The target was the SAV-6107-like HEPN domain-containing protein from Streptomyces.

Target sequence: MITTQSHRRLNRAQIRTDLCKAVDAYVLIPPIHETARLIARLTRHLTGLIRLTERQAAACAPESVDRWMRLASLERARVALGKRPEPDAEGAADHALTLYWALFELIDYLRDPT

Starting nanobody binder, numbered sequentially along its chain: QVQLQESGGGLVQAGGSLRLSCAASGYPFSSISFAWYRQAPGKEREFVAAIDHADAINYADSVKGRFTISRDNAKNTVYLQMNSLKPEDTAVYYCAAIINSGGGRRRYWGQGTQVTVSS

Every structure and outcome here was a computed prediction, and none was measured in a laboratory.

The first variant combined A54I, N58H and G104S. In the starting binder, Ala54 rested against target Arg76, Asn58 lay on target Trp68, and the Gly104 backbone hydrogen-bonded to target Asp108. Predicted affinity was far lower, so the starting design remained the incumbent, the best so far. No reliable pose emerged to show which mutation was responsible.

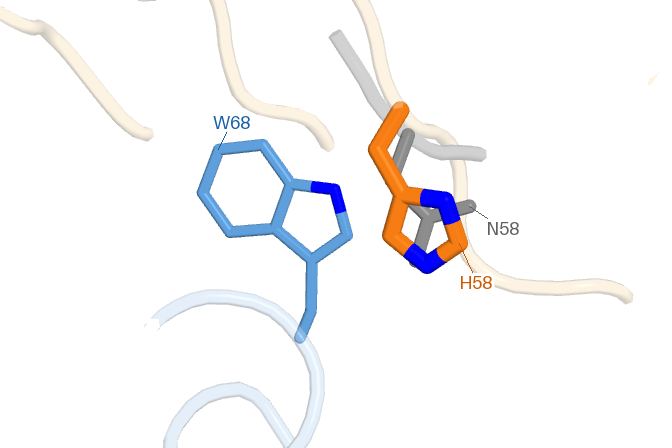
N58H beside target Trp68, with the old side chain gray, the new one orange and the target blue. In every panel, a dashed line is a polar contact in that particular model; the description keeps to bonds found in a majority of the models.

Next came N58K, S101I and R107W. Binder Asn58 touched target Trp68, the Ser101 backbone bonded to target Asp108, and Arg107 formed a salt bridge with target Asp66. The result was a predicted improvement and became the incumbent. Lys58 kept the Trp68 contact and paired with target Glu63, while Trp107 settled against target Val65. Ile101 had no stable partner, and binder Ala56 left Trp68. The new charge pair and hydrophobic contact may have outweighed the losses.

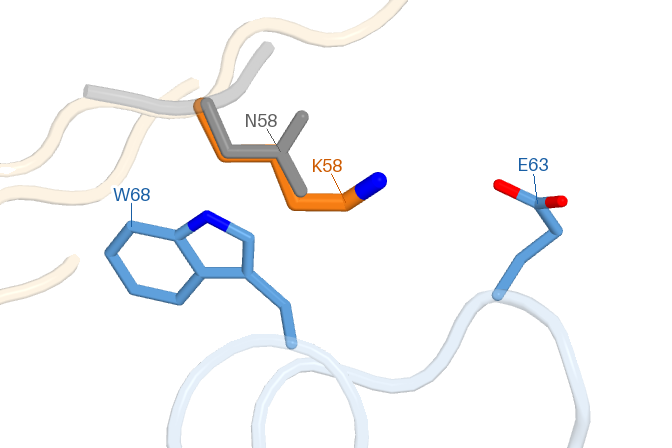
N58K with target Glu63 and Trp68.

I57Y, G104W and R105D followed. Binder Ile57 grazed target Trp68, and Gly104 grazed target Arg111. Binder Arg105 lay against target Met69 and Tyr109, hydrogen-bonding to the latter, close to the like charge of target Arg70. Modelled binding dropped sharply, leaving no dependable pose. An aspartate at 105 might have been repelled by nearby target Asp66.

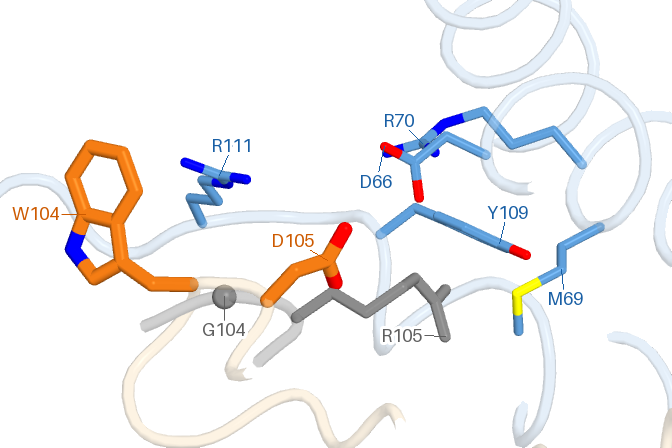
R105D and G104W laid onto the incumbent's pose, near target Asp66, Met69, Arg70, Tyr109 and Arg111.

A54L, G103P and W107P replaced residues that respectively leaned on target Arg76, brushed target Arg111 and covered target Val65. Together they severely undermined the predicted interaction. The binder could not be placed with confidence, perhaps because two prolines restricted the backbone of its CDR3 loop.

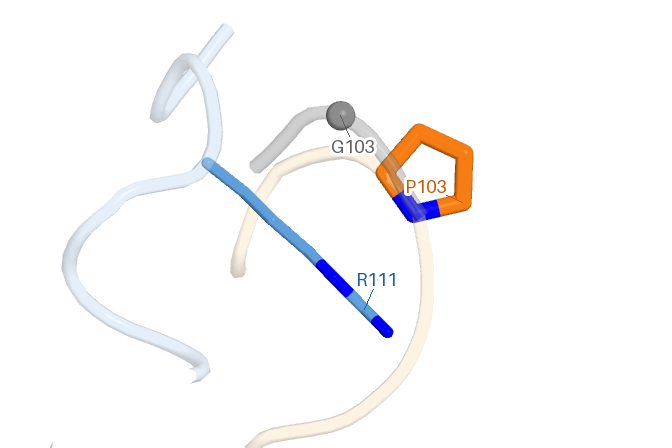
G103P near target Arg111.

Another variant carried D52I, A54E and R105V. Binder Asp52 touched target Trp68 and formed a salt bridge with target Arg76, which Ala54 also contacted, while Arg105 lay across target Met69 and Tyr109. Computed affinity fell far below the incumbent's. The pose was uncertain, but isoleucine could not have preserved the salt bridge.

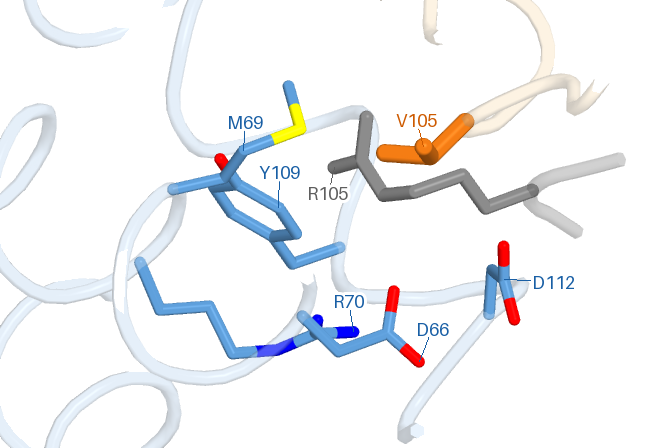
R105V among target Asp66, Met69, Arg70 and Tyr109.

I98P, N100P and R105K all fell in CDR3. Ile98 and Arg105 shared target Met69, Arg105 also held target Tyr109, and Asn100 hydrogen-bonded to target Asp108. The prediction was a large regression, with no trustworthy pose. Proline lacks a backbone hydrogen-bond donor and limits flexibility, so the loop may have been distorted.

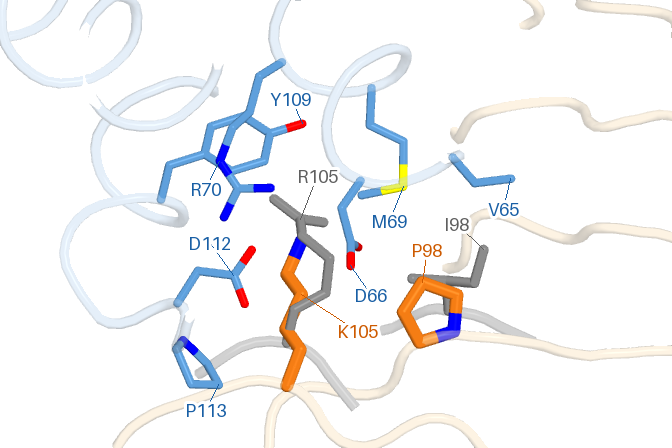
R105K and I98P with target Val65, Asp66, Met69, Arg70 and Tyr109.

S31R, N100Q and R105T came next. Binder Ser31, in CDR1, had no lasting contact, Asn100 engaged target Asp108, and Arg105 sat on target Met69 and Tyr109 beside Arg70. Modelled binding rose greatly, and this variant became the incumbent.

Arg31 reached target Phe104 and formed a salt bridge with Asp108. Gln100 bonded to the backbone of target Glu105 and lay against Tyr109, while Thr105 bonded to target Asp66. Elsewhere, binder Ser33 met Met69, and the binder's Gly103 backbone bonded to target Gln56 and Asp108. Moving positive charge away from Arg70 and toward Asp108 plausibly helped, although no mutation was tested alone.

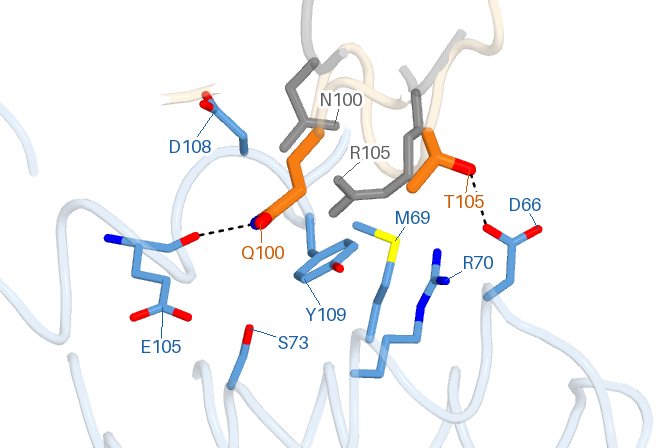
R105T and N100Q with target Asp66, Arg70, Glu105, Asp108 and Tyr109.

S33N, I57T and R106T altered a serine on target Met69, an isoleucine skimming target Trp68 and an arginine without a regular partner. The mutations weakened the predicted interaction. Their own contacts were much the same, but binder Gln100, Gly103 and Thr105 lost hydrogen bonds to target Glu105, Gln56 and Asp66, respectively. Whether that caused the decline was unclear.

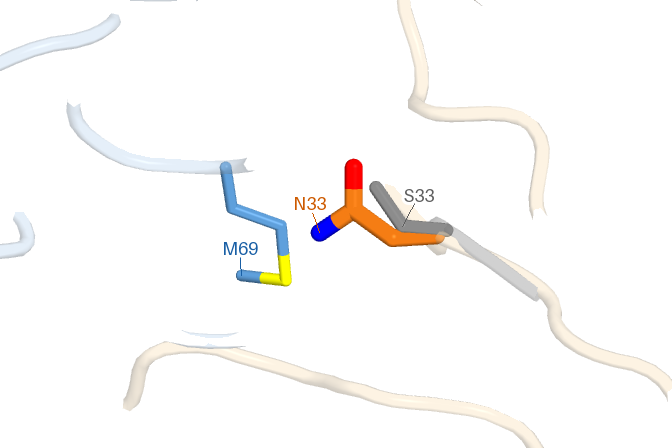
S33N beside target Met69.

D52W, A56M and G103I were then combined. Binder Asp52 paired with target Arg76 and, like Ala56, touched target Trp68, while Gly103 bonded to target Gln56 and Asp108. Expected affinity was much lower than the incumbent's. The binder adopted a different pose, with Trp52 on target Val23, Tyr26, Leu97 and Trp101, Met56 on target Cys20 and Tyr100, and Ile103 on target Arg76, Val79 and Thr98. The original arrangement probably could not accommodate so much hydrophobic bulk.

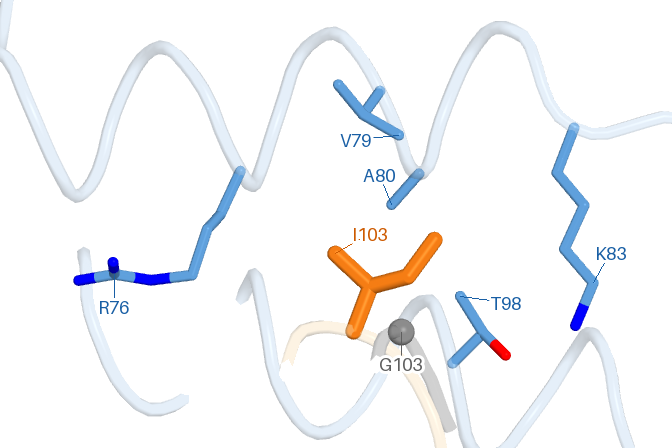
G103I with the old binder laid onto the new pose, near target Arg76, Val79 and Thr98.

S33G, D52H and G103D changed the binder's partners for target Met69, for Trp68 and Arg76, and for Gln56 and Asp108, respectively. This was a major predicted setback, and no convincing pose remained. Removing an acid beside Arg76 while adding one near Asp108 may have mismatched both charges.

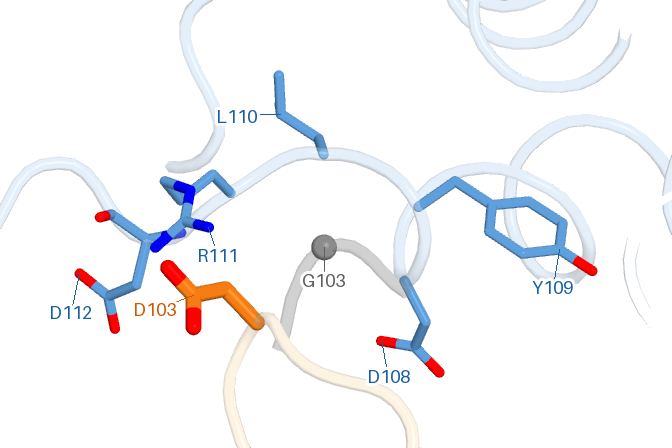
G103D laid onto the incumbent's pose, beside target Asp108 through Asp112.

I51M, G102Y and G104E involved only glancing contacts: Ile51 with target Trp68, Gly102 with target Asp108, and Gly104 with target Arg70, Asp108 and Tyr109. Modelled binding held about steady, and the incumbent stayed. Met51 remained marginal, Glu104 found no stable partner, and Tyr102 lay against target Arg12 and Asp112. Binder Gly103 and Thr105 gained bonds to target Leu110 and Arg70, while those to target Glu105, Gln56 and Asp66 disappeared. Either the gains offset the losses, or those bonds mattered little.

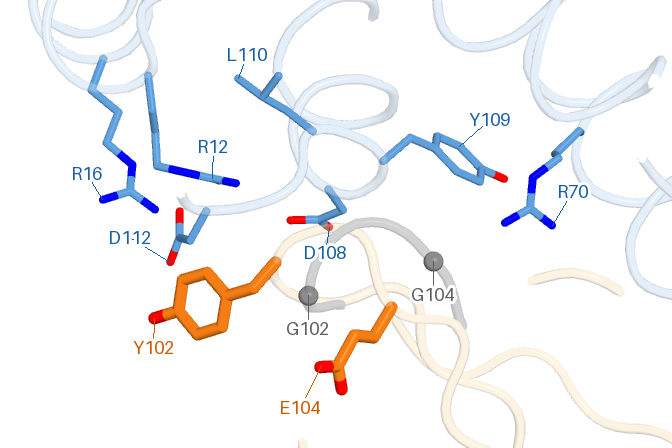
G102Y and G104E with target Arg12, Arg70, Asp108 and Asp112.

A54E, A56F and I98M replaced side chains resting on target Arg76, Trp68 and Met69, respectively. The computed interaction suffered heavily. Glu54 touched Arg76 without a salt bridge, Phe56 lay on target Ala72 and Arg76 instead of Trp68, and Met98 spanned target Val65 and Met69. CDR3 lost hydrogen bonds to target Glu105, Gln56 and Asp66, suggesting that the longer side chains had shifted the binder.

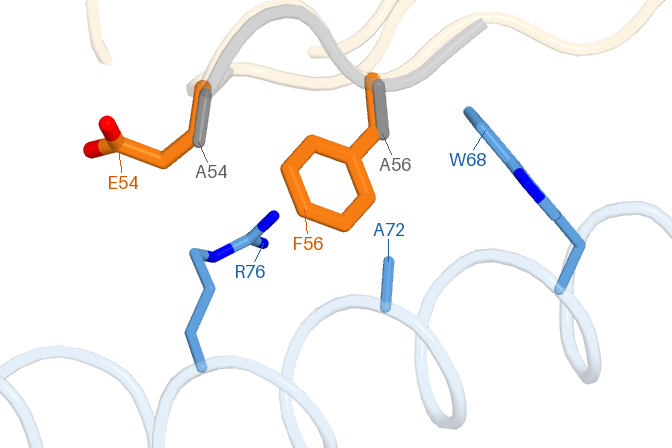
A56F and A54E with target Trp68, Ala72 and Arg76.

The next variant held D52I, I57V and G104R. Binder Asp52 engaged target Trp68 and Arg76, whereas Ile57 only skimmed Trp68, and Gly104 brushed target Arg70, Asp108 and Tyr109. Predicted affinity was far lower, and the pose was unresolved. Loss of the Arg76 salt bridge was again a plausible cause.

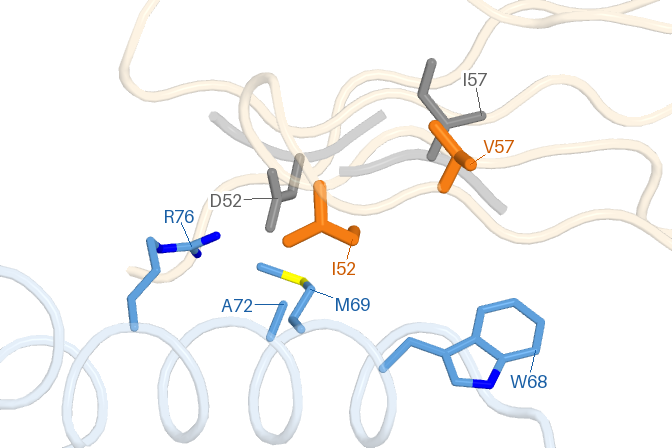
D52I and I57V near target Trp68, Met69, Ala72 and Arg76.

S33I, H53K and A54Q followed. Binder Ser33 touched target Met69, His53 lay against and hydrogen-bonded to target Glu105, and Ala54 met target Arg76. The prediction marked a step back from the incumbent. Ile33 and Gln54 kept their partners, but Lys53 left Glu105 for a salt bridge with target Asp108. Binder Gln100 and Thr105 replaced Ile98 on Met69, and CDR3 lost bonds to target Glu105 and Gln56. The new charge pair apparently did not repay this rearrangement.

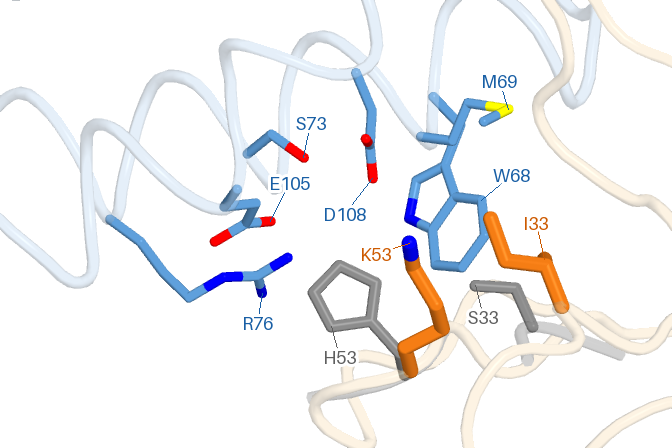
H53K and S33I with target Met69, Glu105 and Asp108.

H53Q, I57V and Q100N changed both residues that hydrogen-bonded to target Glu105, along with the isoleucine at the edge of target Trp68. Binding dropped in the model. Gln53 made no lasting contact, Val57 stayed peripheral, and Asn100 bonded to target Tyr109 instead. Binder Gly103 also lost target Gln56. Releasing Glu105 was a likely cost.

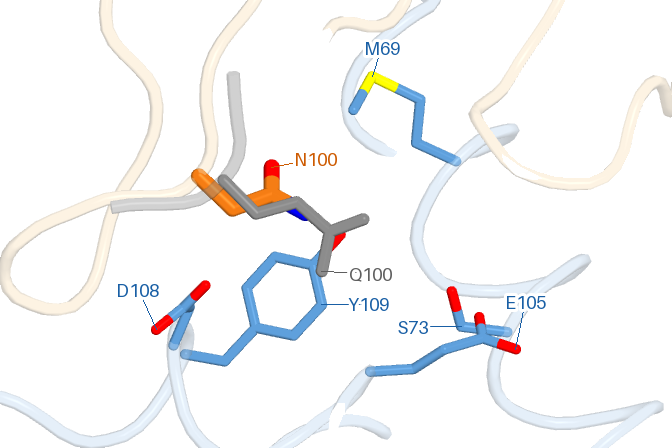
Q100N with target Glu105, Asp108 and Tyr109.

R31K, K58V and I98F were tried together. Binder Arg31 engaged target Phe104 and Asp108, Lys58 lay on target Trp68, and Ile98 on target Met69. These mutations greatly weakened the predicted interaction. Lys31 kept the salt bridge but lost Phe104, Val58 stayed on Trp68, and Phe98 added target Val65. Binder Gln100 turned from target Glu105 to Arg70 and Asp108, while binder Ser33 and Gly103 lost contacts. Lysine lacks arginine's flat packing surface, and phenylalanine may have crowded its neighbours.

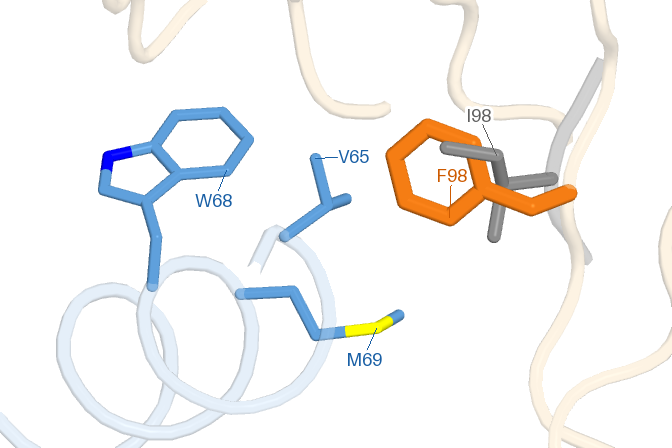
I98F with target Val65, Trp68 and Met69.

A56M, Q100N and G103V replaced the binder's partners for target Trp68, for Glu105 and Tyr109, and for Gln56 and Asp108, respectively. Computed affinity was lower than the incumbent's. Met56 moved to target Ala72, Asn100 bonded to Glu105 and Asp108 but left Tyr109, and Val103 retained only Asp108. New contacts, including those with target Trp101 and Arg16, seemingly failed to compensate as binder Thr105 and Trp107 lost their bonds to target Asp66.

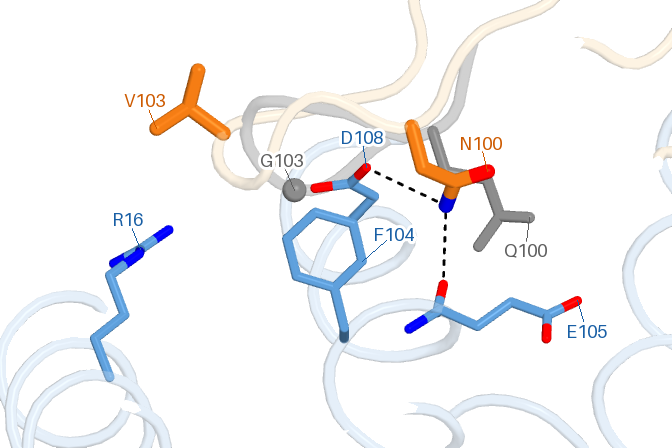
Q100N and G103V with the old binder laid onto the new pose, near target Arg16, Phe104, Glu105 and Asp108.

D52E, G104S and W107F came next. Binder Asp52 engaged target Trp68 and Arg76, Gly104 made only faint contacts, and Trp107 covered target Val65 while hydrogen-bonding to target Asp66. The result was a steep predicted regression without a reliable pose. Glutamate kept the charge but may have been too long, and phenylalanine lacked tryptophan's side-chain hydrogen-bond donor.

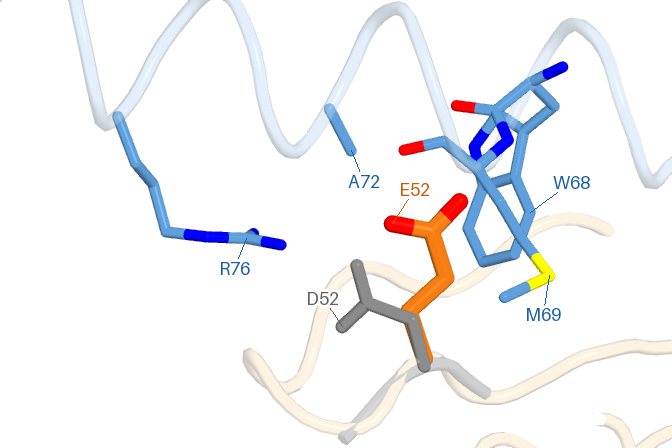
D52E laid onto the incumbent's pose, near target Trp68 and Arg76.

G102L, G103H and G104A replaced a run of glycines whose middle member bonded to target Gln56 and Asp108, while the outer two lightly touched Asp108. Modelled binding fell steeply. His103 rested on target Arg111, its neighbours found no steady partners, and binder Gln100 and Thr105 lost their bonds to target Glu105 and Asp66. The turn may have needed some of glycine's backbone freedom.

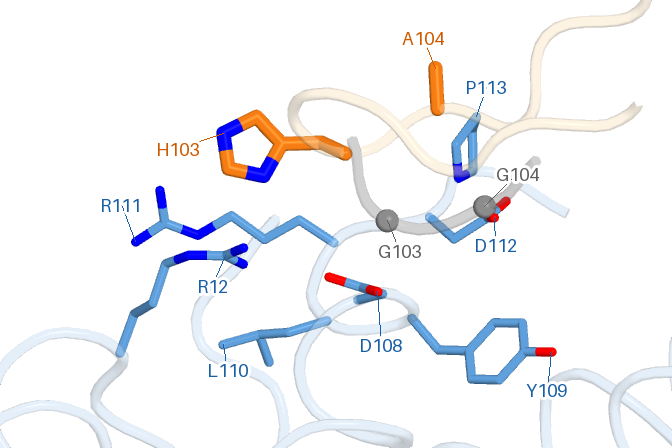
G103H and G104A near target Asp108, Tyr109 and Arg111.

The best design carried S31R, N58K, N100Q, S101I, R105T and R107W. It was predicted to bind far better than the start, with moderate confidence in its interface.

Final sequence: QVQLQESGGGLVQAGGSLRLSCAASGYPFSRISFAWYRQAPGKEREFVAAIDHADAIKYADSVKGRFTISRDNAKNTVYLQMNSLKPEDTAVYYCAAIIQIGGGTRWYWGQGTQVTVSS

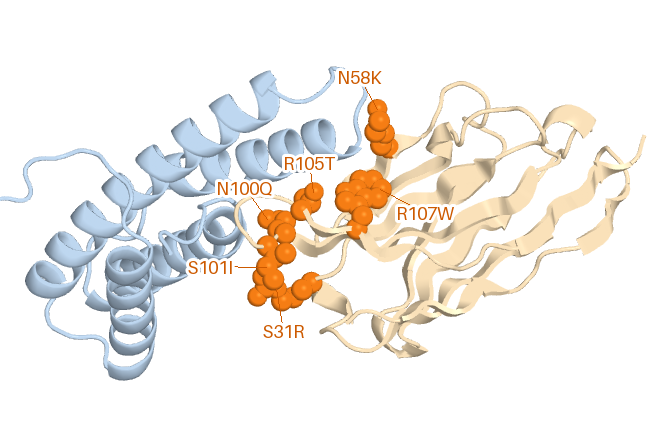
The final complex, with the target pale blue, the binder pale orange and the side chains that differ from the start as orange spheres.

Because mutations always came in groups, preferences at single positions remained inferences. Around target Val65, Trp68 and Met69, the predictions favored close packing from binder Phe47, Trp107, Lys58 and Ile98, alongside small residues at 33, 50, 54 and 56. They also favored matched polar partners: binder Asp52 for target Arg76, His53 and Gln100 for target Glu105, Arg31 for target Asp108 and neighbouring Phe104, and the hydrogen-bond donors Thr105 and Trp107 for target Asp66. Glycine at binder position 103 appeared to suit a close backbone approach to target Asp108.

The predictions disfavored every variant that replaced binder Asp52, His53, Ile98 or Gly103, enlarged Ala54 or Ala56, or put prolines into CDR3. They favored keeping that compact core and surrounding it with side chains of complementary charge and suitable reach.